# Designing a nanobody against the molybdopterin synthase sulfur carrier subunit

The target is a bacterial molybdopterin synthase sulfur carrier subunit: MNHEPISEDIQITVKLFAIFQEILATDEMQITLASGTSVSQIFDRLVSQHPHLEKWRSLTRYAVNLNFAEPQTILKNGDEVALIPPVSGG

The starting nanobody, numbered sequentially along its chain, is: QVQLQESGGGLVQPGGSLRLSCAASGSDFRIFVTGWYRQVPGKERELVATITSSGETDFADSARGRFTISRGNAKNTVYLQMNNLKPEDTAVYYCWSLYVLGGMSNTWGQGTQVTVSS

Every structure here is predicted, and every verdict on binding is computed from those structures rather than measured.

## The CDR2 loop

What does E56Y do in the nanobody's CDR2? Predicted binding is weaker. The glutamate forms a salt bridge with the target's R61, while the uncharged tyrosine only grazes it, so the lost charge pairing is a likely cause. The nanobody's F32 and L47 also lose touch with the target's I84 and P85, respectively.

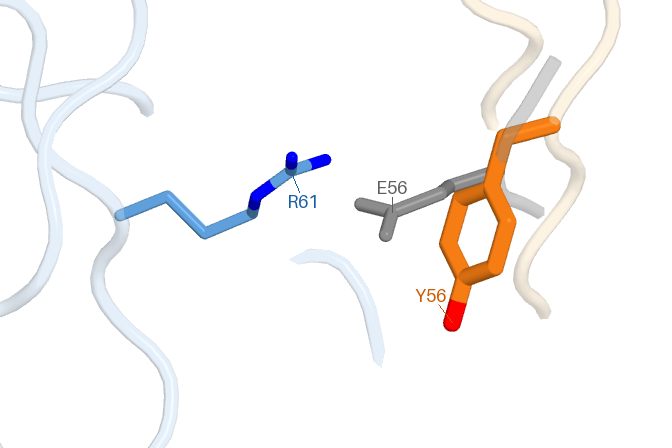
E56Y beside the target's R61, with the old side chain in gray, the new one in orange and target residues in blue. Each close-up shows one of several predicted models, with close polar atoms joined by dashes; a bond that most other predictions lack is treated as absent in the text.

How does S53P fare in the same loop? It comes out behind in the prediction. Neither residue makes lasting contact with the target, so contacts offer no explanation, though proline may constrain the loop's backbone unfavorably.

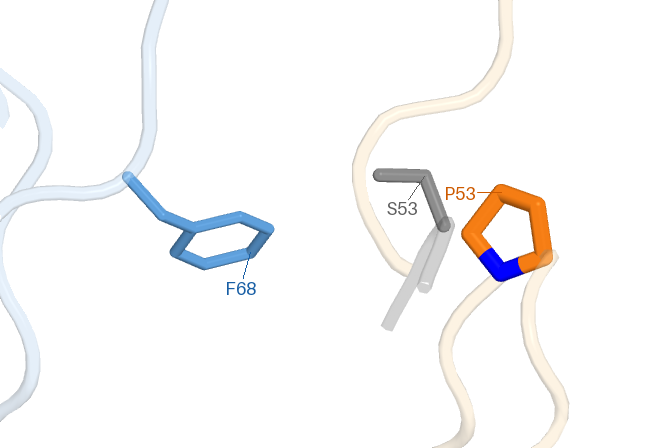
S53P, shown with the target's F68.

What about D58N, further along CDR2? The model gives it weaker binding. Asparagine rests against the target's V87 just as aspartate does, but the nanobody's L47 loses the target's P85. The two side chains are similar in size, so charge or hydrogen bonding may matter here.

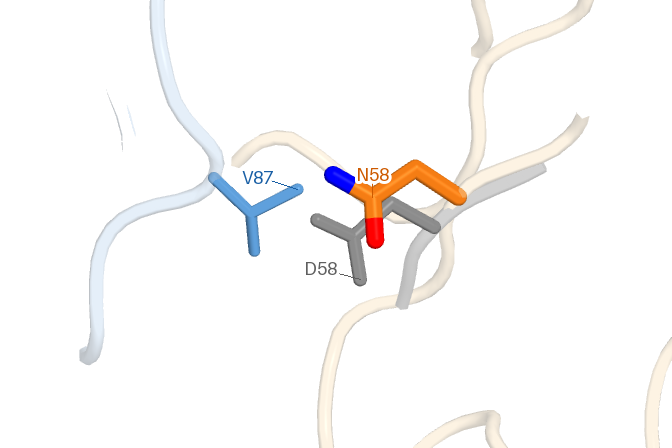
D58N next to the target's V87.

And T52Q, near the start of the loop? This one comes out ahead in the prediction and becomes the working design. Both side chains lie against the target's F68, which leaves the gain unexplained, although glutamine's longer reach could bring other polar partners within range.

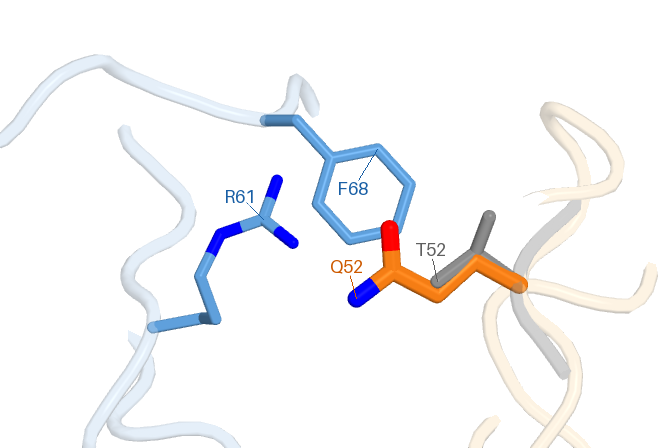
T52Q with the target's R61 and F68.

## Around the target's A18, F68 and V87

What happens with W96H, at the base of CDR3? Predicted binding is much weaker, and the model cannot place the nanobody reliably. Tryptophan covers the target's A18 and P85, a nonpolar surface that the smaller, more polar histidine probably cannot match.

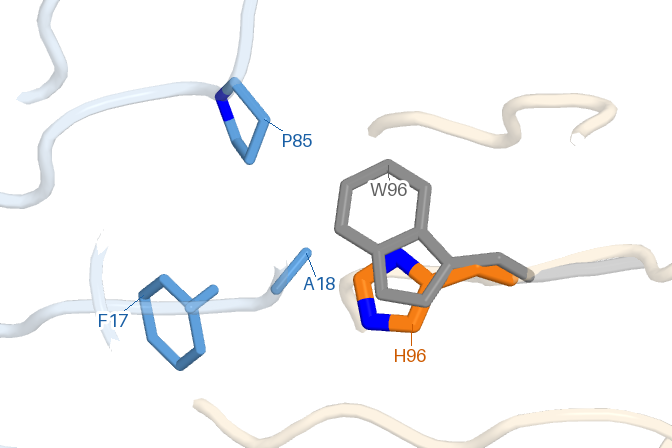
W96H laid onto the earlier design's pose, with the target's F17, A18 and P85.

Back in CDR2, how does D58G do? It falls far behind in the prediction. With no side chain, glycine gives up the target's V87, and the nanobody's framework residues Y37, E46 and L47 lose their respective contacts with the target's A18, S88 and P85. Aspartate may therefore help seat the neighboring framework.

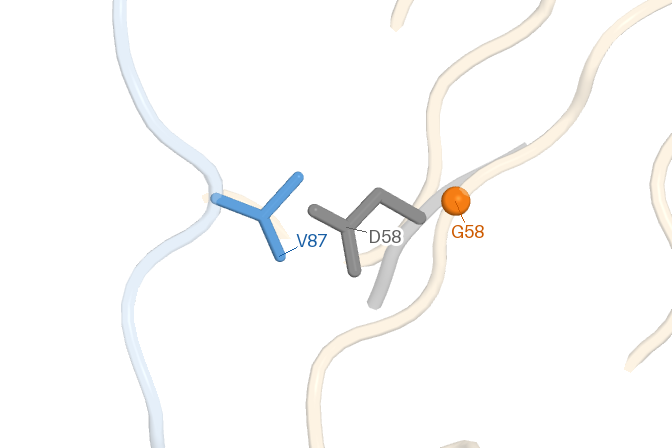
D58G and the target's V87.

What does F32L bring to CDR1? The result is far weaker predicted binding, with no trustworthy arrangement of the complex. Phenylalanine nestles among the target's A63, L66, N67, F68 and I84. Leucine is also hydrophobic, which suggests that this spot needs the ring's size and flat shape too.

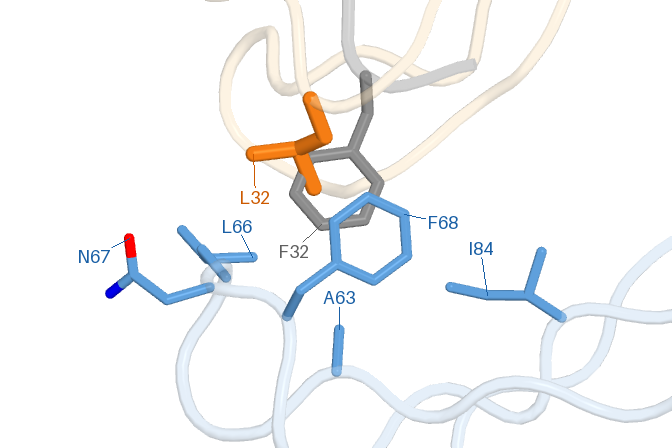
F32L with the target's A63, L66, N67, F68 and I84.

How does N106E play out in CDR3? Predicted binding is stronger, and the substitution joins T52Q in the working design. Like asparagine, glutamate leans on the target's F17 and hydrogen bonds to the backbone of its A18. These unchanged contacts do not reveal why it is favored.

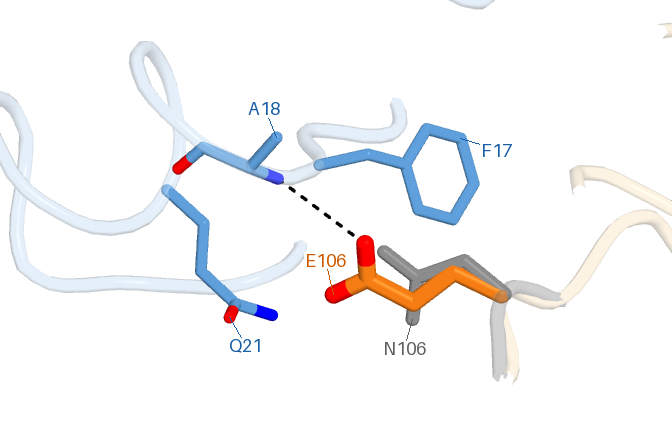
N106E near the target's F17, A18 and Q21.

## Across the CDR loops

What if T50S and E56Y in CDR2 are combined with L98R in CDR3? The variant lands far behind in the prediction, without a dependable binding position. In the working design, T50 touches the target's V87, E56 pairs with its R61 and L98 sits against its F17. Arginine seems ill suited to that last, nonpolar spot, but E56Y is already unfavorable alone, and the blame cannot be divided.

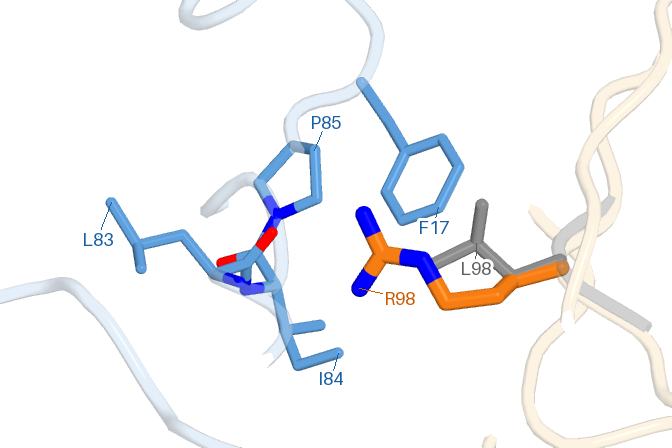
L98R laid onto the earlier design's pose, with the target's F17, L83, I84 and P85.

How do R30H in CDR1 and W96I and E106Y in CDR3 work together? Predicted binding is much weaker, and the nanobody docks differently. Histidine drops the hydrogen bond that R30 makes to the backbone of the target's L66, while residue 96 moves from the target's P85 to its F68 and I84.

The new tyrosine lies along the target's F17, I84, P85, S88 and G89, hydrogen bonding to the backbone at V87 and G89 instead of A18. Extensive contacts at one position evidently need not make a better interface.

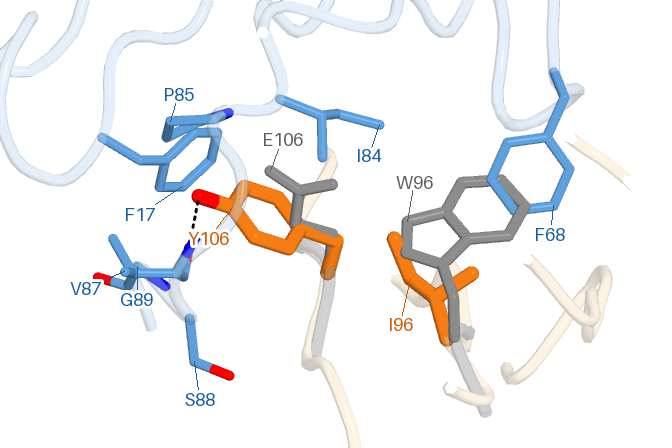
E106Y and W96I with the target's F17, F68, I84, P85 and V87 to G89, the old binder laid onto the new pose.

What comes of Q52L and E56Q in CDR2, with M104V in CDR3? The trio comes out behind in the prediction. Leucine keeps the target's F68 but cannot make the hydrogen bond to its R61 that Q52 shows in the current working design, and Q56 loses the salt bridge to that same arginine.

Valine preserves methionine's contacts with the target's K15, F17 and L66. The nanobody's V33 gains the target's I84, while its F32 slips off both I84 and N67. Leaving R61 without these partners is a plausible cause, though this round does not isolate it.

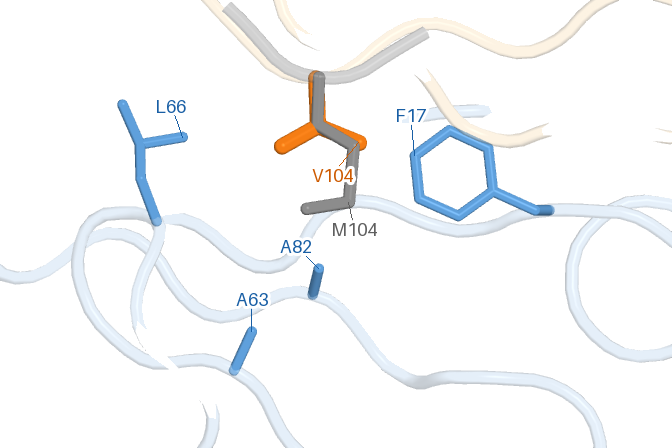
M104V with the target's F17, A63, L66 and A82.

What about reverting CDR2 with Q52T while adding L101R and S105R in CDR3? Predicted binding is stronger, and all three enter the working design alongside N106E. Threonine keeps the target's F68 but gives up the hydrogen bond to its R61, and the nanobody's M104 loses a backbone hydrogen bond to the target's K15.

Residue 101 has no lasting target contact before or after, and residue 105 only brushes the target's F17. The contacts do not account for the gain, and no single substitution can take the credit.

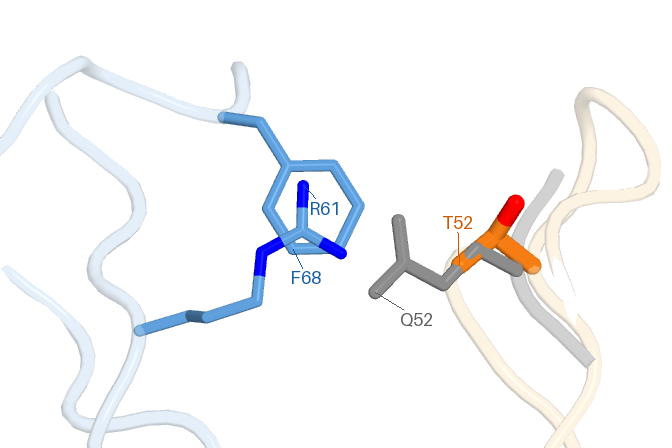
Q52T with the target's R61 and F68.

## The hydrophobic patch and its rim

How does CDR1 respond to F32P? Predicted binding is far weaker, and the model settles on no reliable complex. Proline's small ring probably cannot span the target's A63, N67, F68 and I84 as phenylalanine does, and it may also distort the loop.

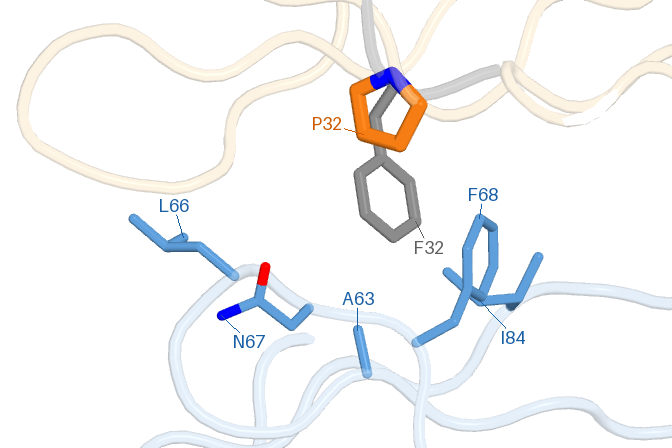
F32P with the target's A63, L66, N67, F68 and I84.

What does L98W do in CDR3? It ends up far behind in the prediction, with the nanobody's placement uncertain. Leucine fits against the target's F17, and the much larger tryptophan may simply lack room there.

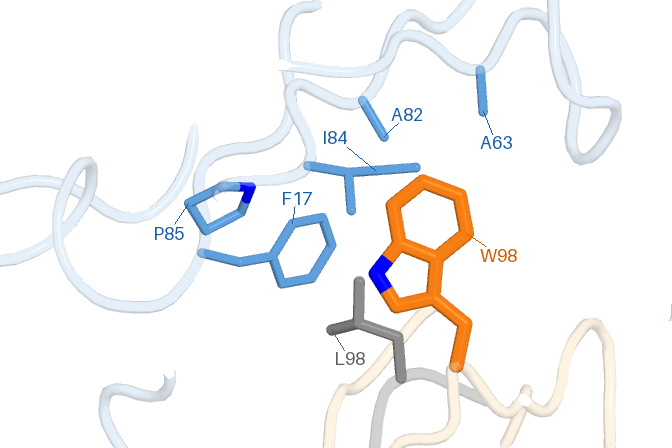
L98W with the target's F17, A63, A82, I84 and P85.

And F59L, at the end of CDR2? The prediction is essentially level, so the working design keeps phenylalanine. Either side chain only skims the target's V87, consistent with a position that contributes little to the interface.

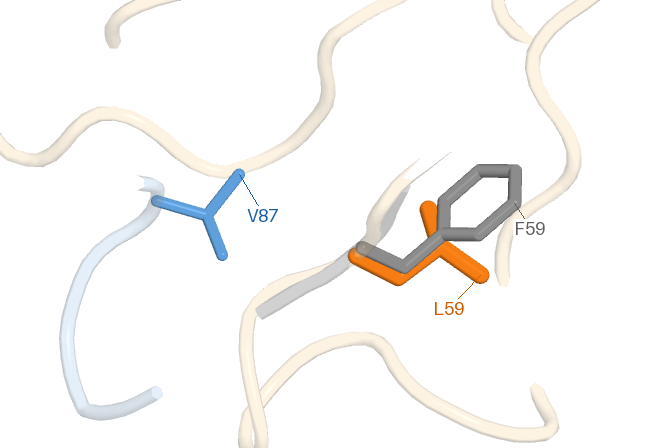
F59L near the target's V87.

What is the effect of F32I in CDR1? Modelled binding is much weaker. Isoleucine touches only the target's L66, abandoning its A63, N67, F68 and I84. The nanobody's T50 gains a hydrogen bond to the target's R61 and its M104 reaches the target's A63, but its E46 loses the target's S88 and its L47 loses the hydrogen bonds there. A poor fit at position 32 seems to unsettle the framework contacts too.

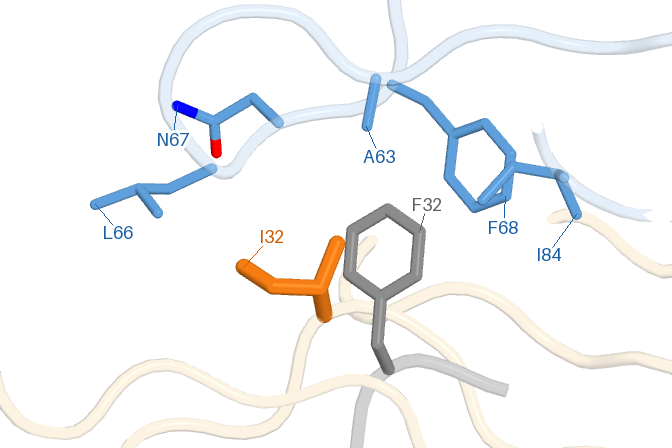
F32I with the target's A63, L66, N67, F68 and I84.

How does F32K compare with the working design? It trails far behind in the prediction. Lysine keeps the target's F68 but loses A63, N67 and I84, and it hydrogen bonds to the target's L66 backbone while the nanobody's R30 stops doing so.

The nanobody's V33, L98 and E106 pick up the target's F68, I84 and Q21, respectively. These gains apparently cannot replace an aromatic ring on a largely nonpolar patch.

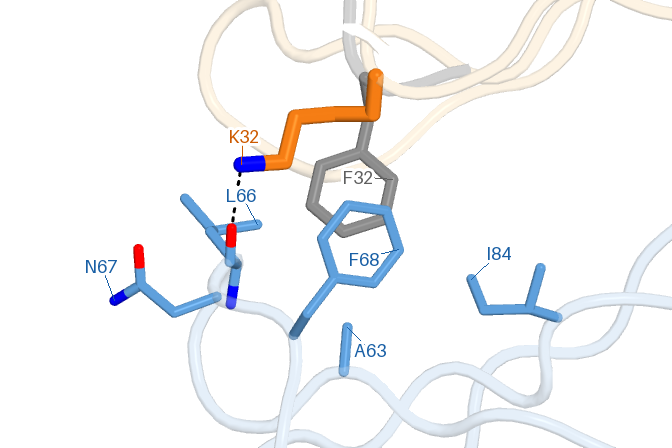
F32K with the target's A63, L66, N67, F68 and I84.

What happens when D58L in CDR2 joins L98I and E106R in CDR3? Predicted binding is far weaker, and no credible docking emerges. The substitutions remove the aspartate beside the target's V87, reshape the side chain against its F17 and reverse the charge next to its A18 backbone. Any of them could contribute.

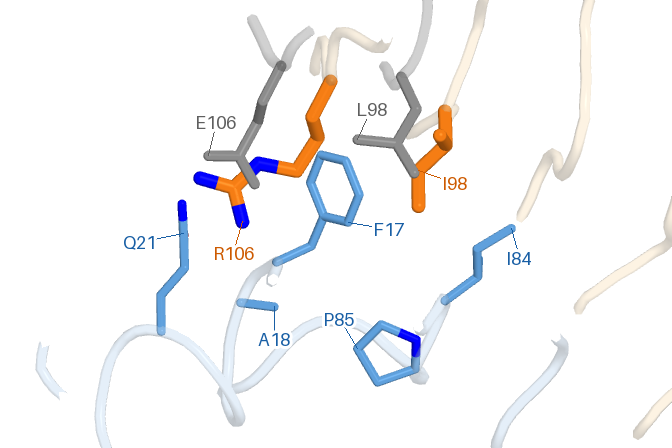
E106R and L98I with the target's F17, A18, Q21, I84 and P85.

## The interface as a whole

The best design overall carries L101R, S105R and N106E, with position 52 back at its original threonine. It comes out far ahead of the starting nanobody in the prediction, with a confidently modelled interface.

Its sequence is: QVQLQESGGGLVQPGGSLRLSCAASGSDFRIFVTGWYRQVPGKERELVATITSSGETDFADSARGRFTISRGNAKNTVYLQMNNLKPEDTAVYYCWSLYVRGGMRETWGQGTQVTVSS

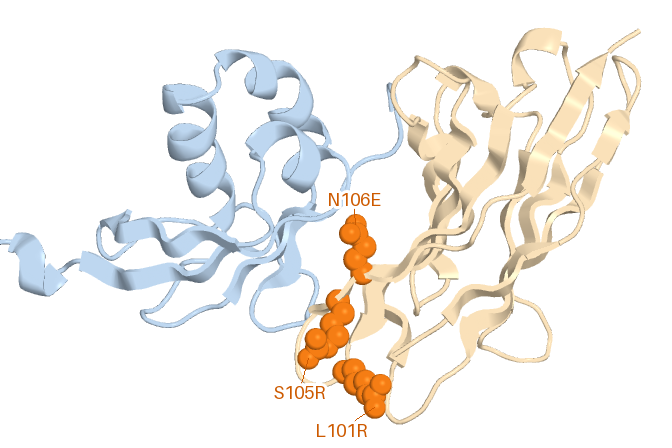
The final complex, with the target in pale blue, the nanobody in pale orange and side chains that differ from the start as orange spheres.

The predictions favor closely fitted hydrophobic side chains at the center. The nanobody's F32 covers the target's A63, N67, F68 and I84, and leucine, isoleucine, proline and lysine all fare far worse there. Tryptophan at 96 suits the target's A18 and P85, and leucine at 98 suits its F17. The nanobody's V100 and M104 cover the target's L66, while its framework L47 lies along the target's P85 to V87 and hydrogen bonds to S88.

Around that center, the predictions favor polar partners on the nanobody: glutamate at 56 for the target's R61, aspartate at 58 beside its V87, and glutamate at 106 by its F17 and A18. The nanobody's R30 holds the target's L66 backbone, though it is never changed alone. Position 52 accommodates threonine or glutamine, position 59 tolerates leucine, and the arginines at 101 and 105 are supported only as part of a combination.

The changes to avoid, going by these predictions, are losing the large aromatic side chains at 32 and 96, adding bulk at 98, removing the acids at 56 and 58, and putting proline at 53.